The site on RNaseH poses a mixed chemical problem. Short helices display valines, a proline and aromatic rings among acidic and basic side chains, while the loops between them expose backbone groups. An antibody Fv has to cover the nonpolar patches and still give partners to the polar groups it buries. Every structure and every binding outcome here comes from computation, and none from measurement.

Target sequence: MSKQRTLTMRDRQVLAQRWEAGDGAVNIAVELGFSPAAIYQELKRGSTGELDQNKRLKYDPEKGQAVYQANLRNRGRRPAARK

Starting Fv: VH: QVQLQQSGAEVKKPGESLKISCEASGYSYTYDFIGWVRQMPGKGLEWMGIILIDYDRIRYSPPFQGQVTITADRSITTAYLEWSSLKASDTAMYYCARNPHHRDEVGSDPWGQGTLVTVSS VL: DIQMTQSPDSLAVSLGERATINCESSQTISFDEYQLKLLAWYQQKPGQPPKLLISWGSTRASGVPDRFSGSGSGTSFTLTISSLQAEDVAVYYCQQFGGTSHTFGQGTRLEIK

A model of the two together, with the target as the first chain:
């Protein structure tokens, strides 16, 4: 089944709170019921590019959701800004 | 520096219950988790599950779901592994291990010394 | 669920020679943009608990000799011992941290040739 649980906005808000508090992605993944890989992918989607007080890339849950939705719309196309 | 002290070796009969412990000491960590690992005689390492001690949040590897119970007592920073009814196939060495808090969460360190559980009639 | 397969199952290497142990995951567990790898390596000697060698795919744990190194990306990862010492005889395991279960490889027994 291609459907696995996806992060909701509530999940993203919890992620943001725990990340800002200094929690590790593995710990957050256990709490939210996701894999650590899924959490790191979400952190990447919502990264502001600036460091937070814990010297980690700051995460914005609104951006995370917006980028996720944009990626769904562009599924199957090569990104113009590739890594 | 964190240390993990496990409870002593156990010799049990099939059908008996058992609860073994893993006490973390050396400082207070808000978001550490303790993993349990089984090693049957002459075999490799099997990840059983983890618990976030401060939150009593638990994740099991599917083969162990419903076969054991992982719990914790955060007041003494201790995790437990419990069987309601032991089988001979539960004979193994059981390790606990901590995933480092924050930025070093990949890789378990330290490990407990192990608890040997022998189940025979 | 992410399966980990180690190769070889056993390996014999002469003292001072290079030993190479491979670990393959069924799914990618690396984040290339950050060069982060959700994989660890362990050494286990008889009668002892496992000892962490490598975290994050390539970072040596404290006190681990320089002859141990980790590399790889995507689904393919390697532990290298550049000059085998007698004390390196052990079983070596990889462990992935990308899935909901943090599974180990089956182990690789390393012996002196």
């Amino acid at each position: 089944m291609s459907k696995q649980r996806t992060l909701t906005m509530r999940d993203r808000q919890v992620l943001a709170q725990r990340w800002e508090a200094g929690d590790g992605a593995v710990n957050i993944a256990v709490e939210l019921g996701f894999s650590p890989a899924a959490i790191y992918q979400e952190l990447k989607r919502g990264s502001t590019g600036e460091l937070d007080q814990n010297k980690r890339l700051k995460y914005d849950p609104e951006k995370g959701q917006a980028v996720y939705q944009a990626n769904l719309r562009n599924r199957g196309r090569r990104p113009a800004a590739r890594k | 520096q964190v240390q993990l002290q496990q409870s002593g070796a156990e010799v049990k009969k099939p059908g008996e219950s058992l609860k073994i412990s893993c006490e973390a000491s050396g400082y207070s960590y808000t978001y550490d988790f303790i993993g349990w690992v089984r090693q049957m005689p002459g075999k490799g390492l099997e990840w059983m599950g983890i618990i976030l001690i401060d939150y009593d949040r638990i994740r099991y590897s599917p083969p162990f779901q419903g076969q054991v119970t992982i719990t914790a007592d955060r007041s003494i920073t201790t995790a437990y592994l419990e069987w309601s009814s032991l089988k001979a196939s539960d004979t193994a060495m059981y390790y606990c291990a901590r995933n480092p808090h924050h930025r070093d969460e990949v890789g378990s360190d330290p490990w407990g010394q192990g608890t040997l559980v022998t189940v025979s009639s | 669920d992410i399966q980990m397969t180690q190769s070889p199952d056993s390996l014999a290497v002469s003292l001072g020679e290079r030993a190479t142990i491979n670990c393959e995951s069924s799914q990618t567990i690396s984040f290339d943009e950050y060069q982060l790898k959700l994989l660890a390596w362990y050494q286990q000697k008889p009668g002892q608990p496992p000892k962490l060698l490598i975290s994050w795919g390539s970072t040596r744990a404290s006190g681990v000799p320089d002859r141990f190194s980790g590399s790889g990306s995507g689904t393919s990862f390697t532990l290298t011992i550049s000059s085998l010492q007698a004390e390196d005889v052990a079983v070596y395991y990889c462990q992935q941290f990308g899935g909901t279960s943090h599974t180990f490889g089956q182990g690789t027994r390393l012996e002196i040739k």

Numbering runs sequentially along each chain and follows no antibody scheme. Binder residues are marked heavy or light; all others belong to the target. Each candidate is built from the parent sequence, the best design so far, and compared with it. The first parent is the starting Fv, which has no reliable modelled placement on the target.

## Candidate 1: heavy arginines

Given heavy R57Y/R103W, the binder will likely bind the target worse. The swaps replace positive charges in CDR-H2 and CDR-H3 with aromatic rings. Neither version docks convincingly, so no contact explains the drop. The starting Fv remains the parent.

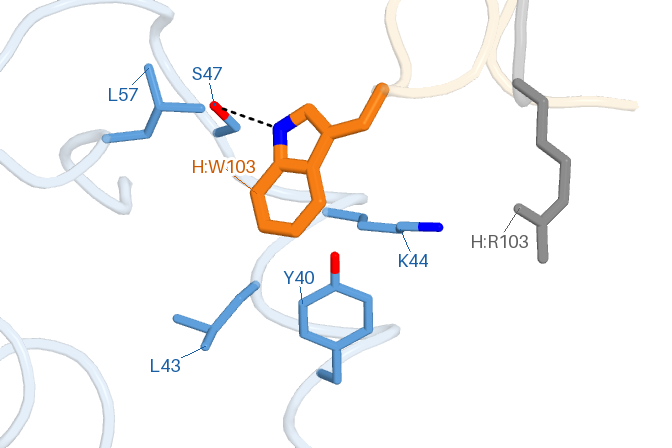
Heavy R103W near target Tyr40, Leu43, Lys44 and Leu57, with the old binder overlaid on the new pose, the old side chain gray, the new one orange and target residues blue. In every panel, a dashed line is a polar contact in that particular model; the text goes by what most predictions agree on, which may be fewer bonds.

## Candidate 2: polar groups in CDR-L3

Light F97Y/G99N is predicted to produce looser binding than the parent sequence. One swap adds a hydroxyl to a ring, and the other puts an amide side chain on a flexible glycine. The placement is still uncertain, leaving no structural explanation, and both are dropped.

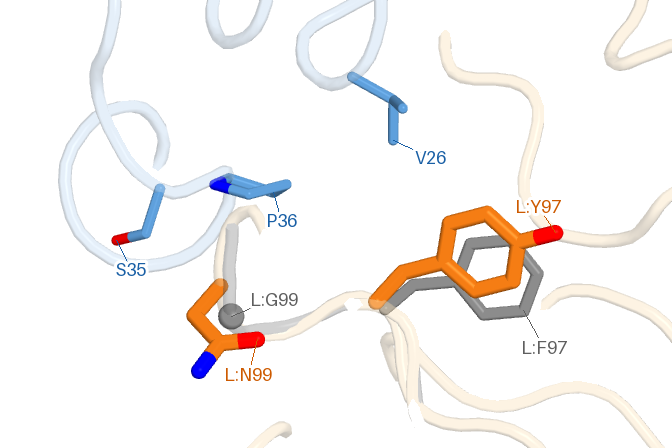
Light F97Y/G99N with target Val26, Ser35 and Pro36.

## Candidate 3: heavy position 33

With heavy F33L, predicted binding moves upward. The Fv now settles into a credible pose, with heavy Leu33 of CDR-H1 resting against target Val26, Asn27 and Val30. A branched aliphatic side chain plausibly fits this valine-rich helix face better than a broad, rigid ring. This candidate becomes the parent sequence.

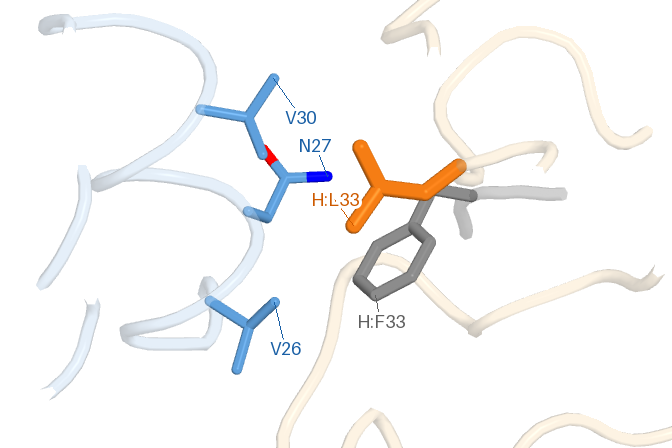
Heavy F33L with target Val26, Asn27 and Val30.

## Candidate 4: light positions 34 and 99

The predicted outcome for light Y34R/G99N is a large loss. In the parent, light Tyr34 of CDR-L1 lies against target Tyr40, Leu43 and Leu57 and hydrogen-bonds to the Leu43 backbone, while light Gly99 only grazes Ser35 and Pro36. The candidate has no dependable pose. Arginine probably suits that nonpolar patch poorly, but G99N also appears in candidate 2 and may share the blame. Neither swap is kept.

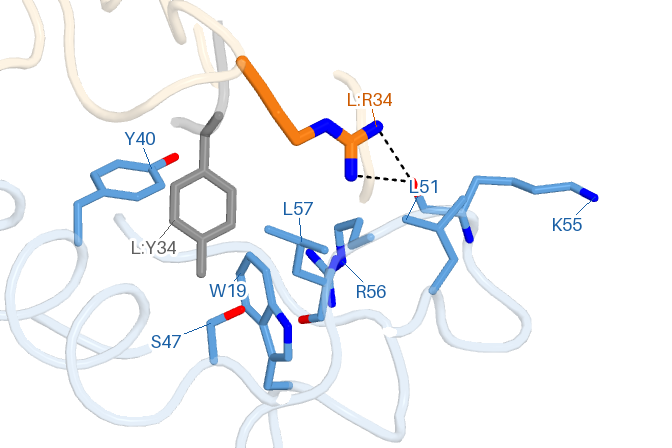
Light Y34R with nearby target residues, including Trp19, Tyr40, Arg56 and Leu57.

## Candidate 5: light position 97

After light F97N, the binder is expected to lose affinity relative to the parent sequence. Light Phe97 only brushes target Val26 and Pro36, yet with asparagine the model no longer places the Fv reliably. The ring may shelter those nonpolar residues or support CDR-L3 in a way that a small amide cannot. The phenylalanine stays.

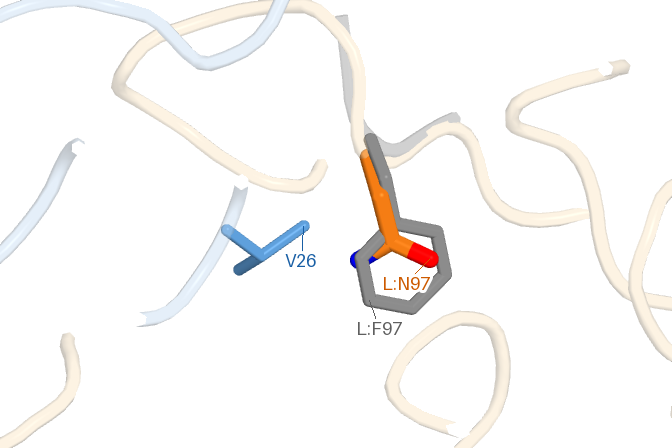
Light F97N beside target Val26.

## Candidate 6: a proline and two rings

Heavy L52P with light L38F/G98Y underperforms the parent sequence in the prediction. Heavy Pro52 touches target Glu31 as the leucine does, and light Phe38 extends its reach from Tyr40 to Val26 and Pro36. Light Tyr98 lies along Ser35, Pro36 and Ala37, but lacks the glycine's backbone hydrogen bond with Ala37.

Elsewhere, heavy Leu33 leaves Val26, and heavy Arg57 and His101 lose hydrogen bonds to the backbones of Glu31 and Gly24. The added bulk seems to gain surface at the cost of close fit, though no single swap can be blamed. The parent stands.

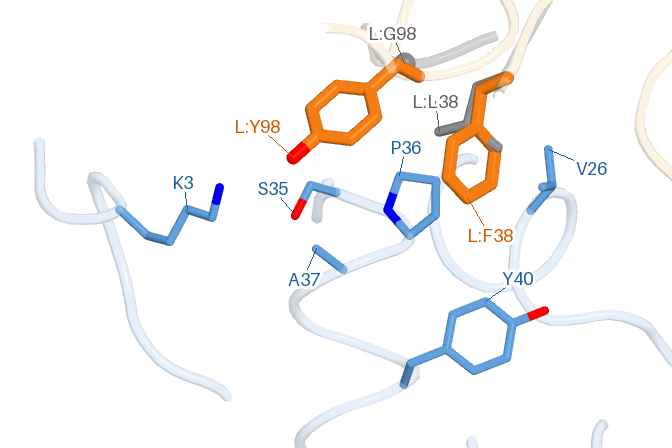
Light L38F/G98Y near target Val26, Ser35, Pro36, Ala37 and Tyr40, with the old binder overlaid on the new pose.

## Candidate 7: heavy 55 and 105, light 97

Given heavy Y55W/E105I and light F97R, the binder will likely bind far worse. Heavy Tyr55 and light Phe97 make only glancing contacts in the parent. Heavy Glu105 of CDR-H3, however, lies against target Gly24, Ala25 and Val26 and hydrogen-bonds to the backbone from Ala25 to Asn27.

A carboxylate suits the exposed amides at the start of a helix, and isoleucine cannot accept those bonds. That may contribute to the loss of a credible pose, as may charge at light 97 or bulk at heavy 55. All three swaps are discarded.

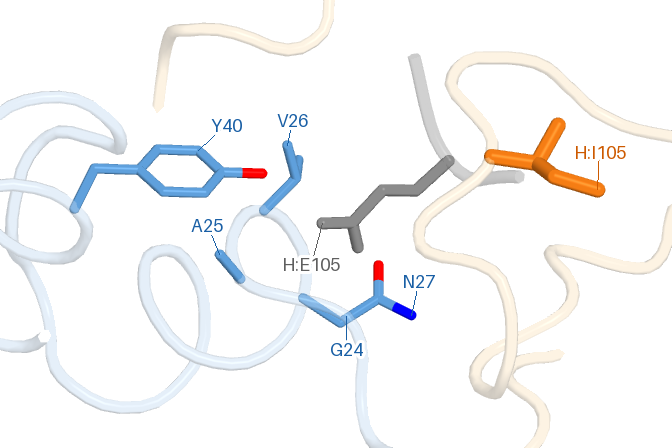
Heavy E105I with target Gly24, Ala25, Val26, Asn27 and Tyr40.

## Candidate 8: light position 38

Light L38T is predicted to loosen binding compared with the parent sequence. Both side chains meet target Tyr40, but threonine offers the ring less nonpolar surface. Heavy Arg59 also loses its hydrogen bond to the Val30 backbone, and heavy Arg103 gains one to the Asn54 backbone while coming close to the like charge of Arg56. A small change in CDR-L1 thus appears to shift the wider interface unfavorably. The leucine stays.

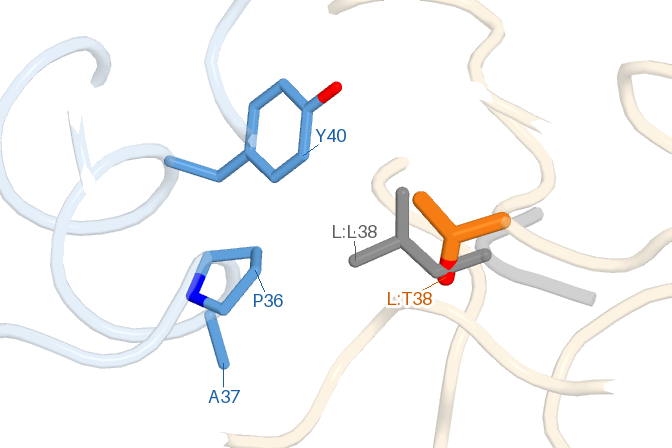
Light L38T with target Pro36, Ala37 and Tyr40.

## Candidate 9: heavy 57 and 105, light 38

For heavy R57Y/E105Q with light L38F, predicted binding falls steeply. The swaps alter the parent's hydrogen bond from heavy Arg57 to the target Glu31 backbone, the hold of heavy Glu105 on Ala25 through Asn27, and the contact of light Leu38 with Tyr40. No trustworthy pose remains. Glutamine keeps the shape of glutamate without its charge, but each of the other swaps also appears in an earlier losing set, so the cause is open. None is kept.

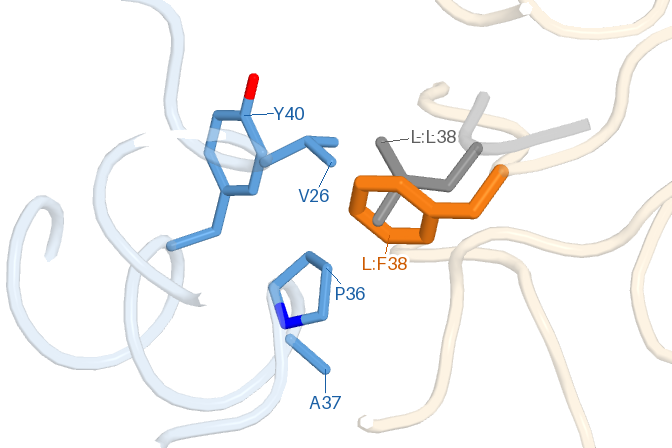
Light L38F with target Val26, Pro36, Ala37 and Tyr40.

## Candidate 10: heavy position 31

The predicted outcome for heavy Y31R is a gain. The backbone at this CDR-H1 position hydrogen-bonds to target Asn27 with either residue, and the arginine adds a salt bridge to Asp23. Heavy Tyr55 gains a hydrogen bond to Arg18 and heavy Glu105 one to Tyr40, while light Tyr34 slips off Tyr40. A long, positive side chain near an acidic loop residue is a plausible source of the improvement. The swap enters the parent sequence.

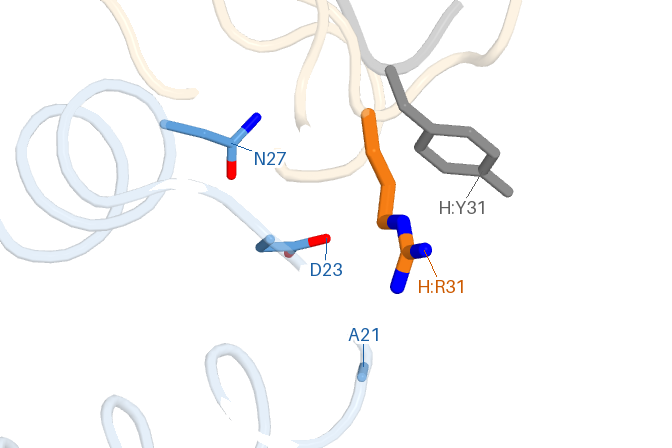
Heavy Y31R with target Ala21, Asp23 and Asn27.

## Candidate 11: charges in CDR-H2 and CDR-L3

After heavy Y55K/R57K and light T100E, the binder is expected to gain affinity over the parent sequence. Heavy Lys55 stays against target Glu31 but gives up the tyrosine's hydrogen bond to Arg18. Heavy Lys57 lacks the arginine's bond to the Glu31 backbone and lies against both Val30 and Glu31. Light Glu100 adds Phe34 to the existing contact with Ser35.

Extra positive charge near Glu31 may help, although the model shows no salt bridge there. The swaps share the credit and all carry forward.

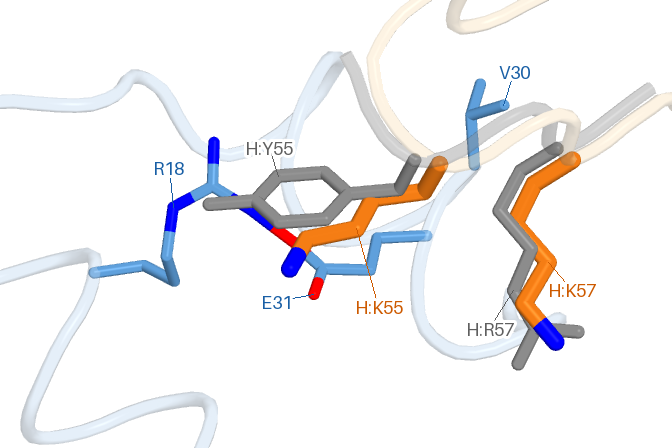
Heavy Y55K/R57K with target Arg18, Val30 and Glu31.

## Candidate 12: CDR-H3 and CDR-L2

Heavy R103Y/E105L with light W56T roughly matches the parent sequence in predicted binding. Heavy Leu105 loses the glutamate's contacts with target Gly24 through Val26, and light Thr56 loses the tryptophan's faint touch on Tyr40. Heavy Tyr103, replacing an arginine with no lasting contact, makes backbone hydrogen bonds with Gly22 and Gly24 and rests on Asn54. Heavy Asp104 picks up a hydrogen bond to Tyr40 and a salt bridge to Arg56.

CDR-H3 seems to have found another way to hold the target, so heavy Glu105 is replaceable in this setting. With no clear gain, the parent stays.

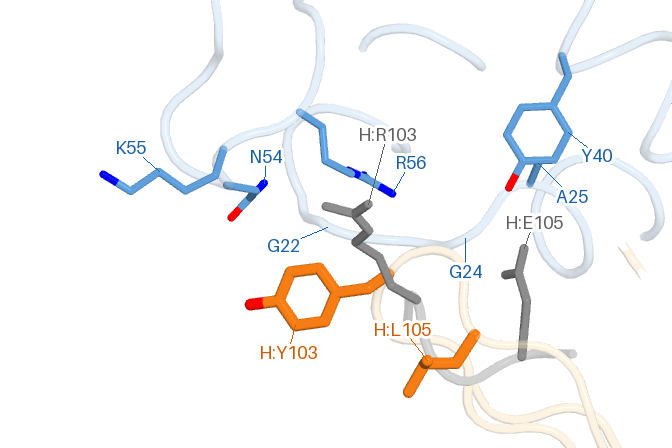
Heavy R103Y/E105L with nearby target residues, including Gly22, Gly24, Tyr40, Asn54 and Arg56.

## Candidate 13: heavy 52, light 38 and 100

Given heavy L52I and light L38F/E100D, the binder will likely bind much worse. Heavy Ile52 adds target Asn27 and Val30 to its Glu31 contact, and light Phe38 adds Pro36 to Tyr40. The shorter light Asp100 hardly reaches Phe34 and Ser35. Meanwhile heavy Leu33 leaves Val26, and heavy Arg59 loses both its packing and its backbone hydrogen bond at Val30. These conservative-looking swaps may together displace the heavy chain from its helix, and they are dropped.

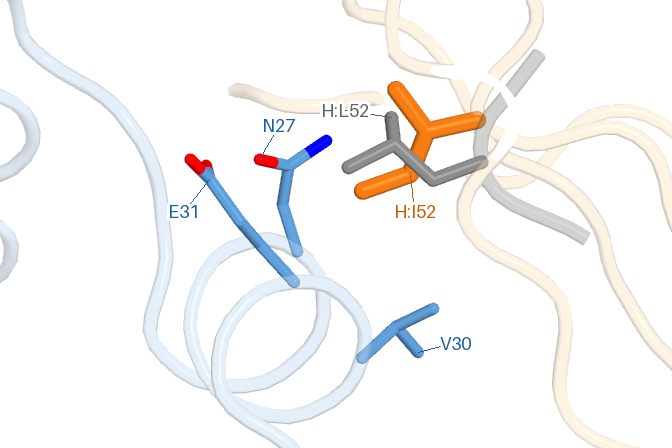
Heavy L52I with target Asn27, Val30 and Glu31.

## Candidate 14: heavy 33 and 57, light 98

Heavy L33F/K57R with light G98Y is predicted to produce far looser binding than the parent sequence. Heavy Phe33 misses target Val26, heavy Arg57 misses Val30, and light Tyr98 again trades the backbone bond with Ala37 for simple packing. Heavy Arg59 also loses its bond to the Val30 backbone. New polar contacts, including a salt bridge from heavy Arg31 to Glu31, apparently do not compensate. The result agrees with the preference for leucine in candidate 3, without isolating it. The parent is unchanged.

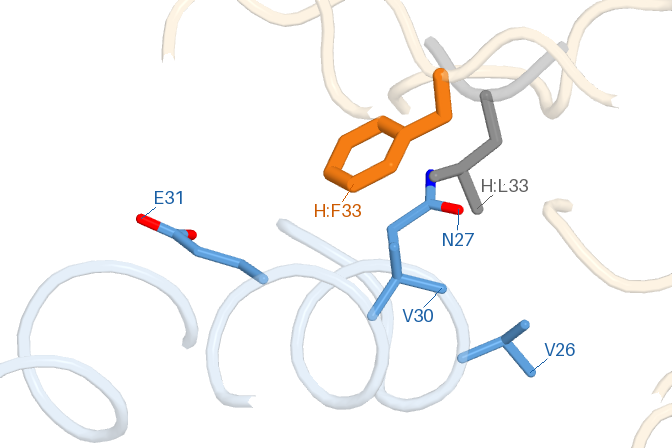
Heavy L33F with target Val26, Asn27, Val30 and Glu31.

## Candidate 15: heavy 108 and light 36

With heavy S108F and light L36V, predicted binding rises. Heavy 108 in CDR-H3 has no persistent target contact as either residue, and light 36 in CDR-L1 meets Tyr40 as both. The differences lie elsewhere: light Tyr34 now lies against Trp19 and Tyr40, and heavy Glu105 regains its bond to the Asn27 backbone, while light Glu100 leaves Phe34. The effect is probably indirect, through how the loops sit, and cannot be assigned to either swap. Both join the parent sequence.

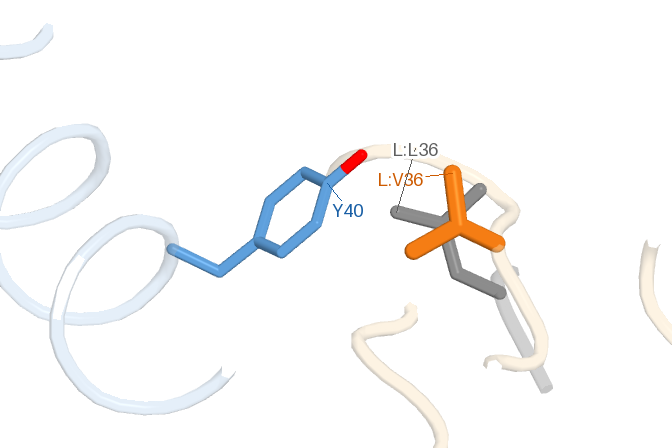
Light L36V beside target Tyr40.

## Candidate 16: leucines in CDR-L3

The predicted outcome for light F97L/H102L is about even with the parent sequence. Light Leu97 keeps the contact with target Val26, while light Leu102 loses the histidine's marginal touch on Val26 and Pro36. Heavy Glu105 loses its contacts with Gly24 and Ala25, and heavy Arg103 gains a backbone bond with Gly22. Set beside candidate 5, this suggests that nonpolar character matters more than a ring at light 97. The parent is retained.

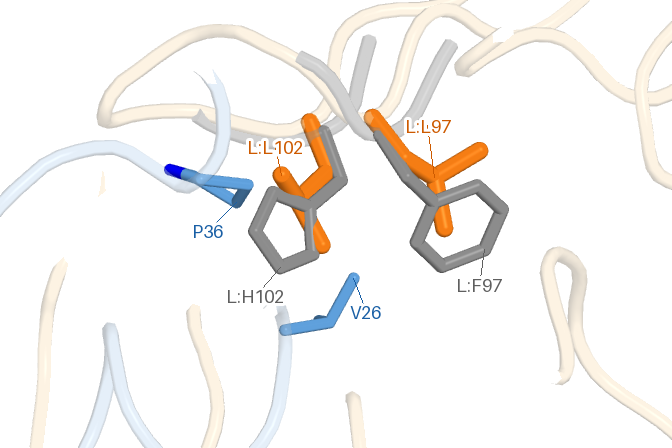
Light F97L/H102L with target Val26 and Pro36.

## Candidate 17: heavy 55 and light 36

After heavy K55Y and light V36L, the binder is expected to lose affinity relative to the parent sequence. Both swaps restore starting residues, which still touch target Glu31 and Tyr40 respectively. Heavy Glu105 loses the Asn27 backbone bond that arrived in candidate 15, and a positive charge near Glu31 disappears. Either could matter, and neither swap is kept.

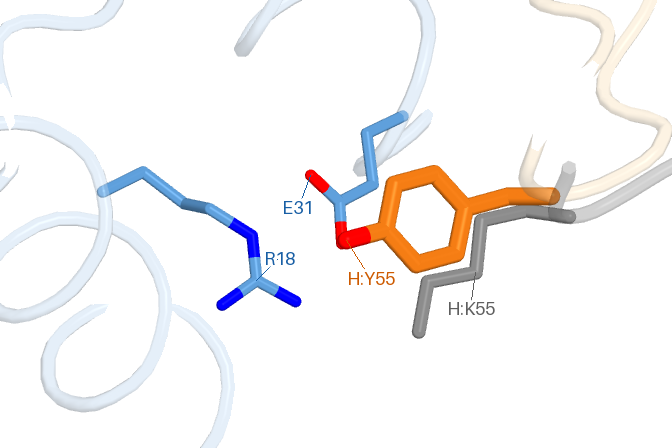
Heavy K55Y with target Arg18 and Glu31.

## The resulting design

The best design is candidate 15, which carries heavy Y31R/F33L/Y55K/R57K/S108F and light L36V/T100E. It has a confidently modelled interface and is predicted to bind far better than the starting Fv.

Final Fv: VH: QVQLQQSGAEVKKPGESLKISCEASGYSYTRDLIGWVRQMPGKGLEWMGIILIDKDKIRYSPPFQGQVTITADRSITTAYLEWSSLKASDTAMYYCARNPHHRDEVGFDPWGQGTLVTVSS VL: DIQMTQSPDSLAVSLGERATINCESSQTISFDEYQVKLLAWYQQKPGQPPKLLISWGSTRASGVPDRFSGSGSGTSFTLTISSLQAEDVAVYYCQQFGGESHTFGQGTRLEIK

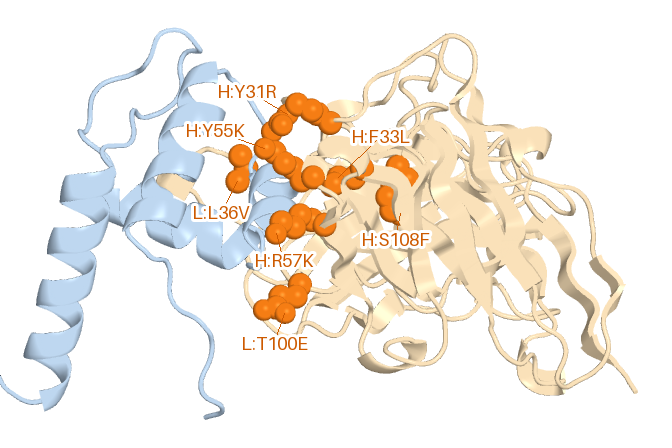
The whole final complex, with the target pale blue, the binder pale orange and side chains that differ from the start as orange spheres.

## What the target wants

On the target helix bearing Val26, Asn27 and Val30, the predictions favor a compact aliphatic side chain at heavy 33, with heavy Ile50 and Arg59 also covering Val30. Around Glu31 they favor heavy Leu52 and, as part of a set, lysines at heavy 55 and 57. Arginine is preferred to tyrosine at heavy 31, although in the final model it lacks the Asp23 salt bridge and sits near the like charge of Arg18.

The exposed target backbone calls for hydrogen-bond partners: heavy His101 at Gly24, heavy Glu105 at Ala25 through Asn27, heavy Arg59 at Val30 and light Gly98 at Ala37. Replacing heavy Glu105 breaks even only when CDR-H3 forms other bonds.

Around Tyr40, the favored design places nonpolar light Phe31, Val36 and Leu38. Light Tyr34 spans Trp19, Tyr40, Leu43, Lys44 and Leu57, and light Glu33 pairs with Lys44. Light 97 is best kept nonpolar beside Val26.

The predictions argue against phenylalanine at heavy 33, asparagine at light 97 and threonine at light 38. Phenylalanine at light 38, tyrosine at light 98, asparagine at light 99 and arginine at light 34 appear only in losing combinations, so they are suspect without being individually tested. Overall, the models favor preserving the fit against Val26, Val30 and the target backbone over adding contact surface with larger side chains.